# Minibinder designs against a Mycoplasma PARCEL domain protein

The target was a PARCEL domain protein from the Mycoplasma mycoides group.

Target sequence: METISLNVNYLKRHKITGNKLEDIGYYKEGNLIRIEHIPYNVEIIACYLPREITSLKNAFVTRTNDIKWDVKWDTSNIVDISGTFYNTKEITDKSIRDWNTSKVTNMSEMFAYSKGFNLDLSSWDVSKVKTMKKMFLNAEKI

Starting minibinder sequence: GDDEIRQMYKQLFELARDFRQTDDRDEKIRILERVLEVVDYVEKTEFGKAKDPILLDSGKDQADTYRSYARTWLRENRNQ

Structure prediction before any mutation:
């Protein structure tokens, strides 16, 4: 996986106070600006999504704990949400249902190996999606 | 073709929503039978028309995934 095998030159790093994410880090990956992985000790997202970010790839991979959004993320610039909730336990915050997916082309593996994800995705715009491959691979629910 | 595969994704999300919203076992059965009908129909009529091979591969994967979940639930719950 390229984020593990390559050195990452962050444009900005997370600011974390206790269990709260106060500012979001990101880095350039190809033609995209990708979110820094959200550390497992973060349980509260207390900051808006920077407009620069176009990729949430693997943002919350392998979480075993819940996380809540204290603010609404504007996802209208996101093109890649692949693996965002790969191998996660249940995330109970329903604001994800309201994410703007109108520019998203890649949803692959987004909920692969997830346990207890049970979100209504019917409002999501899939008109530009190129791939959802393995989106629910070995997921407990669809 | 390609547009119809994307429409299948939307339909499947809507059927999954409908499945979650009902506690009526007969309605759940009917929804999953509709899932099977949708994926079989799109596979039969639209996959051969697809122009984007990445989208086609994704469509096949999602059809297989939803079919598998539907068949498993129906097998485990129709006789219970």

All structures here were computed rather than measured, so every effect on binding should be read as a prediction.

## Design 1: R20K and K28R

Binder R20, in helix 1, hydrogen-bonded to target N118 and to the backbone of L119 and I142. Binder K28, in helix 2, had no consistent target contact. Replacing both ranked far lower than the start, and no reliable complex emerged. Lysine keeps the charge but cannot bridge several acceptors as arginine does, a possible cause, although the two replacements were not separated.

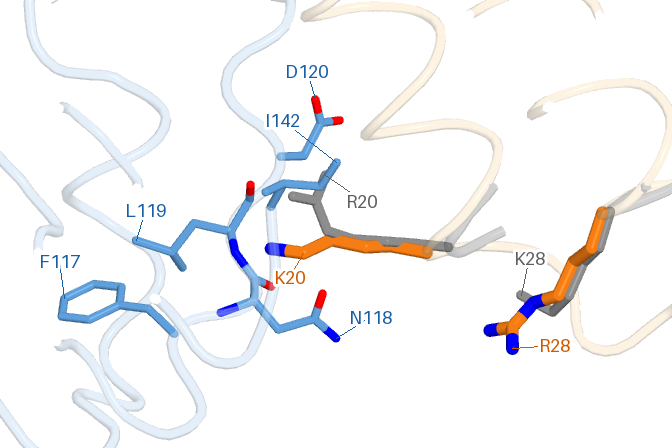
R20K and K28R overlaid on the earlier pose near target N118, L119 and I142, with old side chains gray, new ones orange and target residues blue. The close-ups each come from a single predicted structure, whose polar contacts are dashed; some don't hold up in repeat predictions, and the text doesn't count them.

## Design 2: L55F

Binder L55, in helix 3, only grazed target V129 and K130. Phenylalanine here was strongly disfavored by the calculation, which could not place the binder with confidence. Such light contacts explain little, though the ring may have been too bulky.

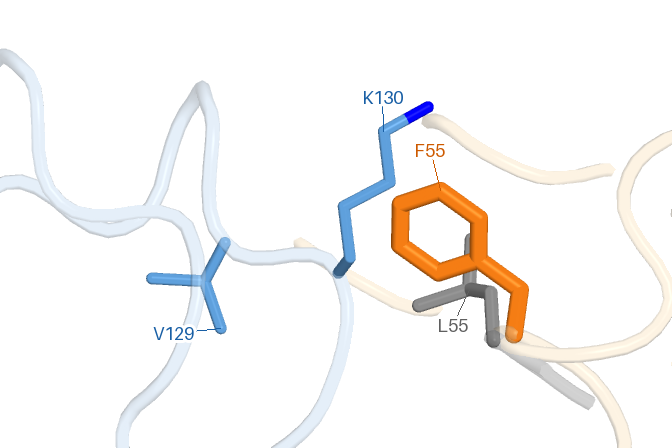
L55F beside target V129 and K130.

## Design 3: F13R

Binder F13, in helix 1, lay against target L121, S122, M132, M135 and F136. Arginine in its place was predicted to be highly deleterious and left the docking uncertain. Burying a charge in this largely nonpolar patch was probably costly.

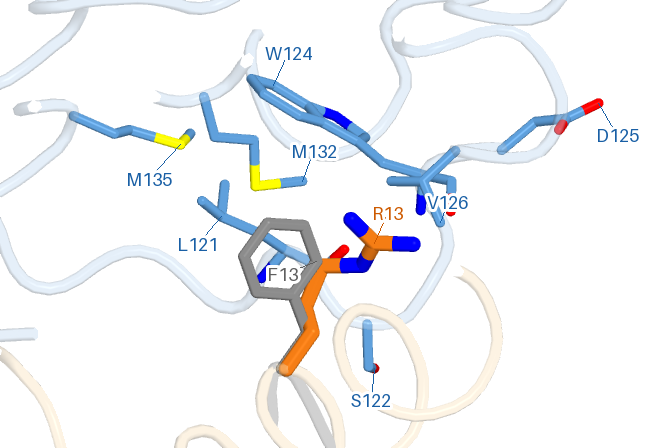
F13R overlaid on the earlier pose near target L121, M132 and M135.

## Design 4: R17M and D61L

Binder R17, in helix 1, rested on target D120 and S122 and hydrogen-bonded to the latter. Binder D61, in helix 3, touched target K133 and hydrogen-bonded to the K134 backbone. The double replacement ranked far lower, with no dependable pose. Each change removed a hydrogen-bonding side chain that sat near an opposite charge, so either could have been responsible.

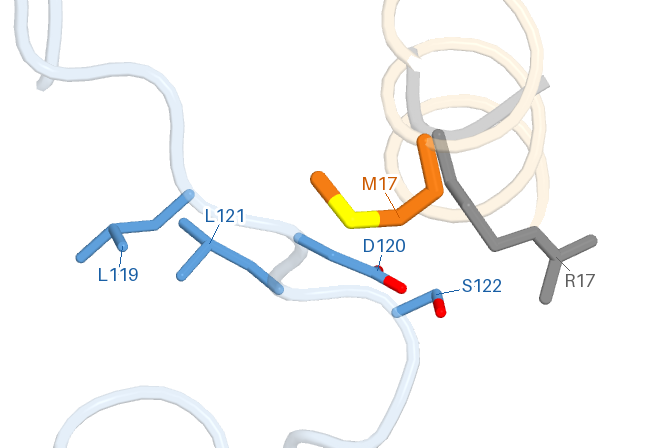
R17M overlaid on the earlier pose near target D120 and S122.

## Design 5: D57S

Binder D57, in helix 3, formed a salt bridge with target K133. Serine was predicted to diminish binding sharply, and the model settled on no convincing arrangement. Loss of the charge pair was a likely reason.

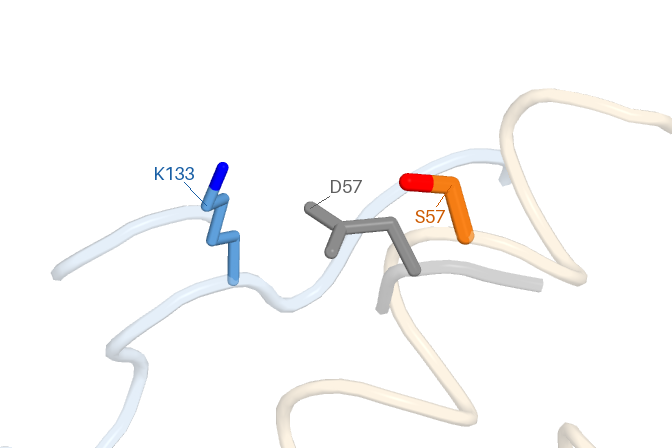
D57S beside target K133.

## Design 6: D57R

The same binder aspartate, paired with target K133, became arginine. The calculation strongly disfavored this too and returned no trustworthy complex. Arginine would put a positive charge beside the lysine, but since neutral serine also fared badly, the missing acid seemed the common cause.

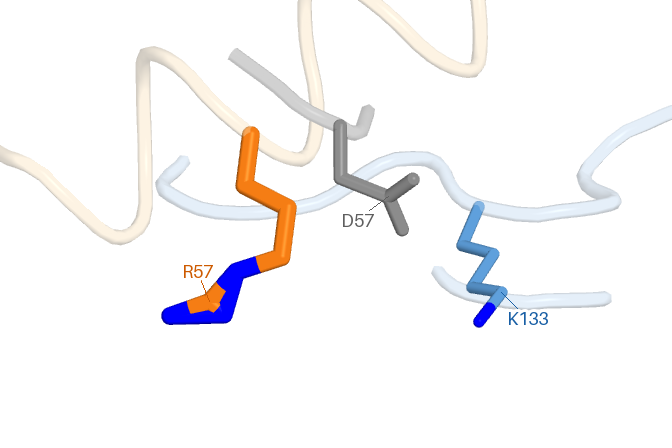
D57R beside target K133.

## Design 7: R20E

Glutamate replaced binder R20, the hydrogen-bond partner of target N118, L119 and I142. The design ranked far lower, and its binding mode was unresolved. Glutamate cannot donate hydrogen bonds to backbone carbonyls and might be repelled by target D120. This single replacement also made position 20 the likelier cause in design 1.

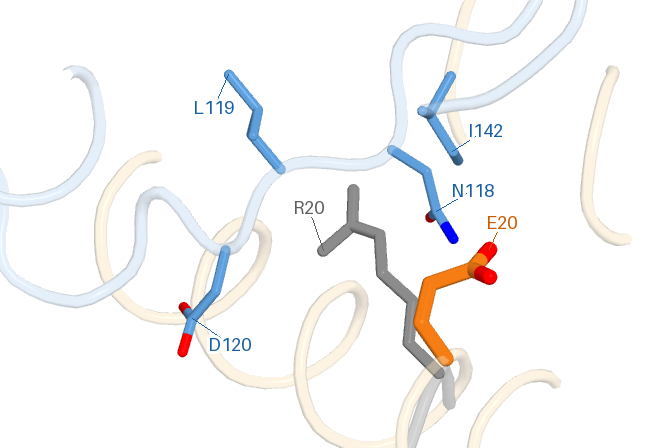
R20E overlaid on the earlier pose near target N118, L119, D120 and I142.

## Design 8: Y66F

Binder Y66, in helix 3, packed against target F136 and I142. Removing its hydroxyl was predicted to be deleterious. Phenylalanine kept both contacts, and binder A16 gained one with target I142, so the contacts did not explain the decline.

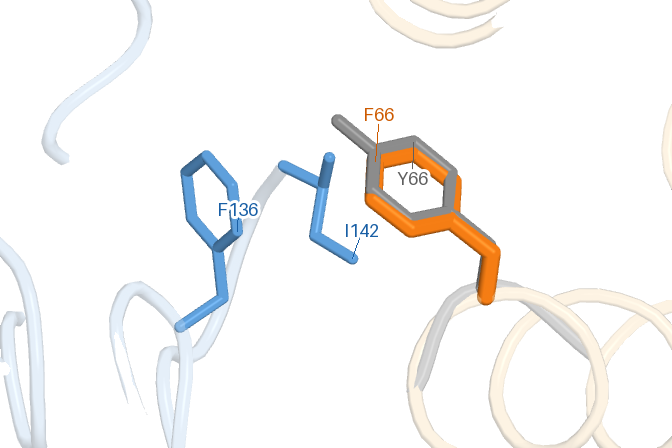
Y66F beside target F136 and I142.

## Design 9: Y66V

Valine replaced the same binder tyrosine over target F136 and I142. This was predicted to diminish binding greatly, and no well-defined complex formed. Valine was probably too short to cover these residues and is less suited to helices. Together with Y66F, this suggested that both ring and hydroxyl mattered.

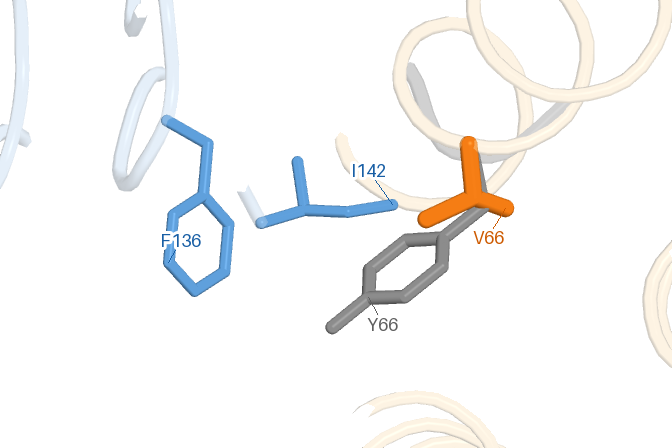
Y66V overlaid on the earlier pose near target F136 and I142.

## Design 10: R6Q and Y9L

In helix 1, binder R6 hydrogen-bonded to the backbone of target S127 and V129, while binder Y9 leaned on target M132. The pair of replacements was heavily disfavored, leaving the binder's position in doubt. Glutamine may have fallen short of the backbone, or leucine may have covered the methionine poorly. The start remained the best design so far.

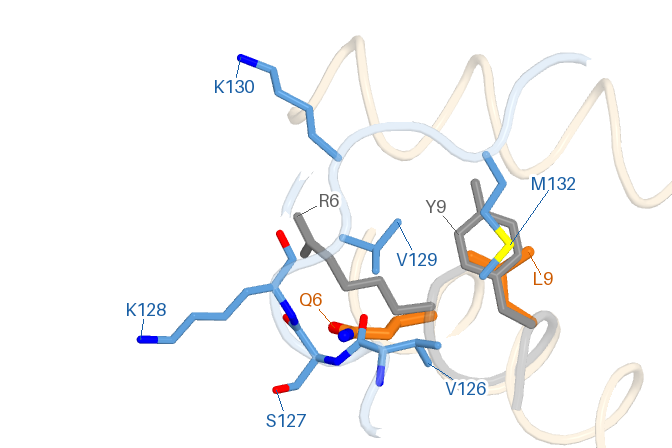
R6Q and Y9L overlaid on the earlier pose near target S127, V129 and M132.

## Design 11: Q62I

Binder Q62, in helix 3, touched target M132 and hydrogen-bonded to its backbone. Isoleucine was predicted to boost binding. It gave up the hydrogen bond but stayed against M132, suggesting that a nonpolar side chain suited the methionine's surroundings better than an amide. Q62I was carried forward in the new best design so far.

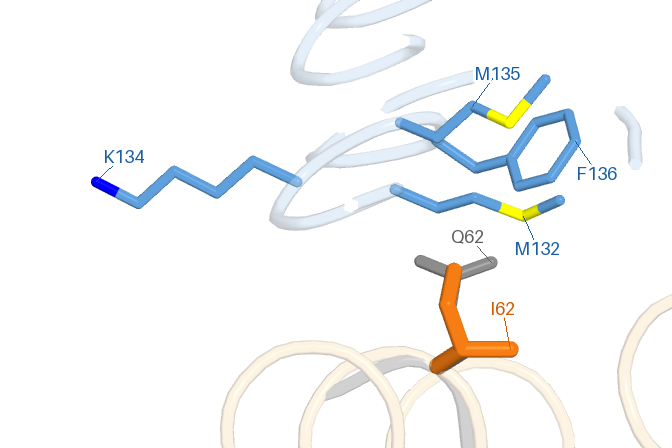
Q62I among target M132, M135 and F136.

## Design 12: L55E and T65L

In helix 3 of the Q62I design, binder L55 packed against target K130, and binder T65 just brushed target F136. The two replacements ranked far lower than that design.

E55 hardly met K130, whereas L65 reached target F136, A139, E140 and I142. Binder R6 and A16 gained contacts with target V126 and I142, respectively. However, R6 lost its hydrogen bond to the target S127 backbone, and binder F13 lost target M132 and M135. The new packing may have shifted the binder off its central patch, though neither replacement was tested alone.

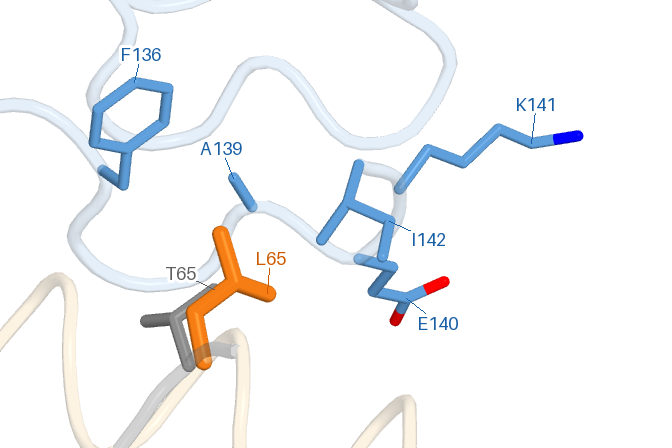
T65L near target F136, A139, E140 and I142, with the old binder overlaid on the new pose.

## Design 13: Y9I and F13W

Binder Y9 rested on target M132, and binder F13 filled the patch formed by target L121, S122, V126, M132, M135 and F136. Changing them together was disfavored relative to the Q62I design.

I9 kept M132, while W13 gained target W124 and lost F136. Binder R6, I54 and S58 made new contacts with target V126, T131 and M132, respectively. Binder R17 no longer packed on target S122, and binder D52 and I54 both parted from target K130. The larger indole may have displaced the helices, but its effect could not be separated from that of Y9I.

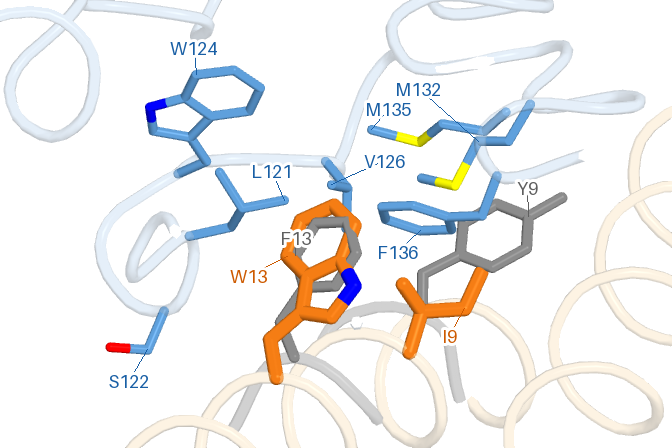
F13W and Y9I near target L121, W124, M132 and F136.

## Design 14: F13Y

Tyrosine added a hydroxyl to binder F13, in the patch around target L121, M135 and F136. This was predicted to be severely deleterious, with no credible pose. As with arginine, a polar group probably fitted poorly in this tight, nonpolar site.

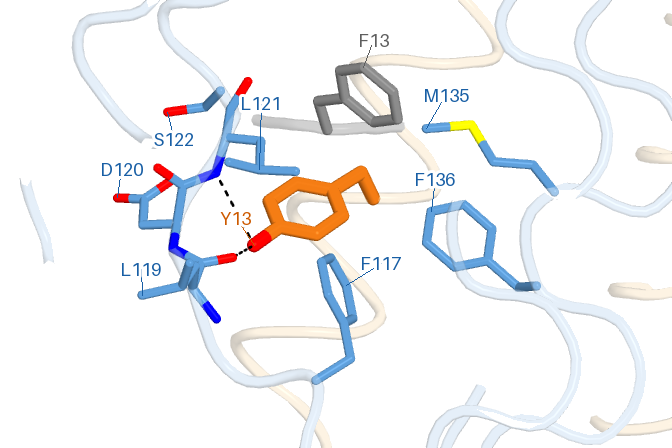
F13Y among target L121, S122, M135 and F136.

## Design 15: I54E

Binder I54, in helix 3, lay against target K130. Glutamate was predicted to be about neutral. It contacted target T131 instead and made no salt bridge with the lysine, so one modest contact seemed to substitute for another. The Q62I design stayed the best design so far.

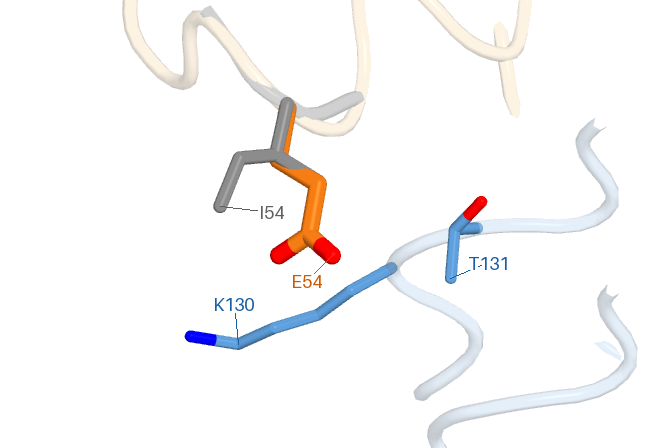
I54E beside target K130 and T131.

## Design 16: Y9F and I54E

Both replacements were made in the Q62I design, where binder Y9 touched target M132 and binder I54 touched target K130. The combination was predicted to be beneficial, and both were kept.

F9 stayed on M132, and E54 again met target T131. Binder L55 gained a backbone-to-backbone hydrogen bond with target K130, while binder S58 hydrogen-bonded to T131 and packed against M132. Because I54E alone was neutral, Y9F probably supplied the gain, by itself or in concert with E54. Removing the hydroxyl while keeping the ring may have let the binder settle more closely.

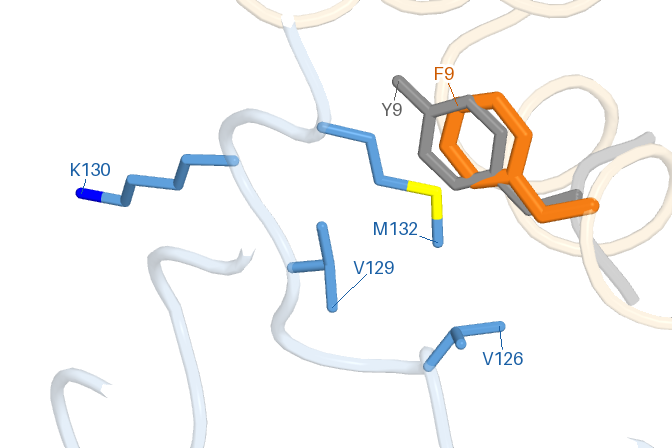
Y9F near target V126, V129, K130 and M132.

## The resulting design

The best design overall carried Y9F, I54E and Q62I. It ranked higher than the start, and its interface was predicted with confidence.

Final sequence: GDDEIRQMFKQLFELARDFRQTDDRDEKIRILERVLEVVDYVEKTEFGKAKDPELLDSGKDIADTYRSYARTWLRENRNQ

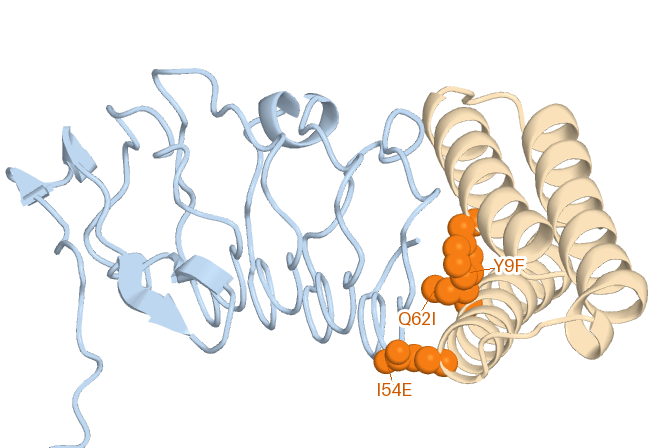
The whole final complex, with the target pale blue, the binder pale orange and side chains that differ from the start as orange spheres.

## What this target wants from a binder

The predictions favored helices 1 and 3 lying across the target's loops between N118 and I142, with nonpolar side chains around target M132. Binder position 13 was best as phenylalanine, against target L121, M132, M135 and F136. Isoleucine at binder position 62 and, probably, phenylalanine at 9 complemented it, while tyrosine was preferred at 66, over target I142.

Around this center, the calculations favored keeping the polar anchors. Binder R20 bonded to the target backbone, and an acid at binder position 57 suited target K133, although that salt bridge was absent from the final model. Binder R6, R17 and D61 also made hydrogen bonds, but were changed only in pairs, so their individual importance was less certain. Binder S58 bonded to target T131 and the neighboring backbone but was never varied. Position 54 accepted either isoleucine or glutamate.

The predictions argued against polar or charged groups at binder position 13, phenylalanine at 55, phenylalanine or valine at 66, and loss of R20 or D57. Extra contacts elsewhere did not compensate in the design where F13 slipped off target M132 and M135.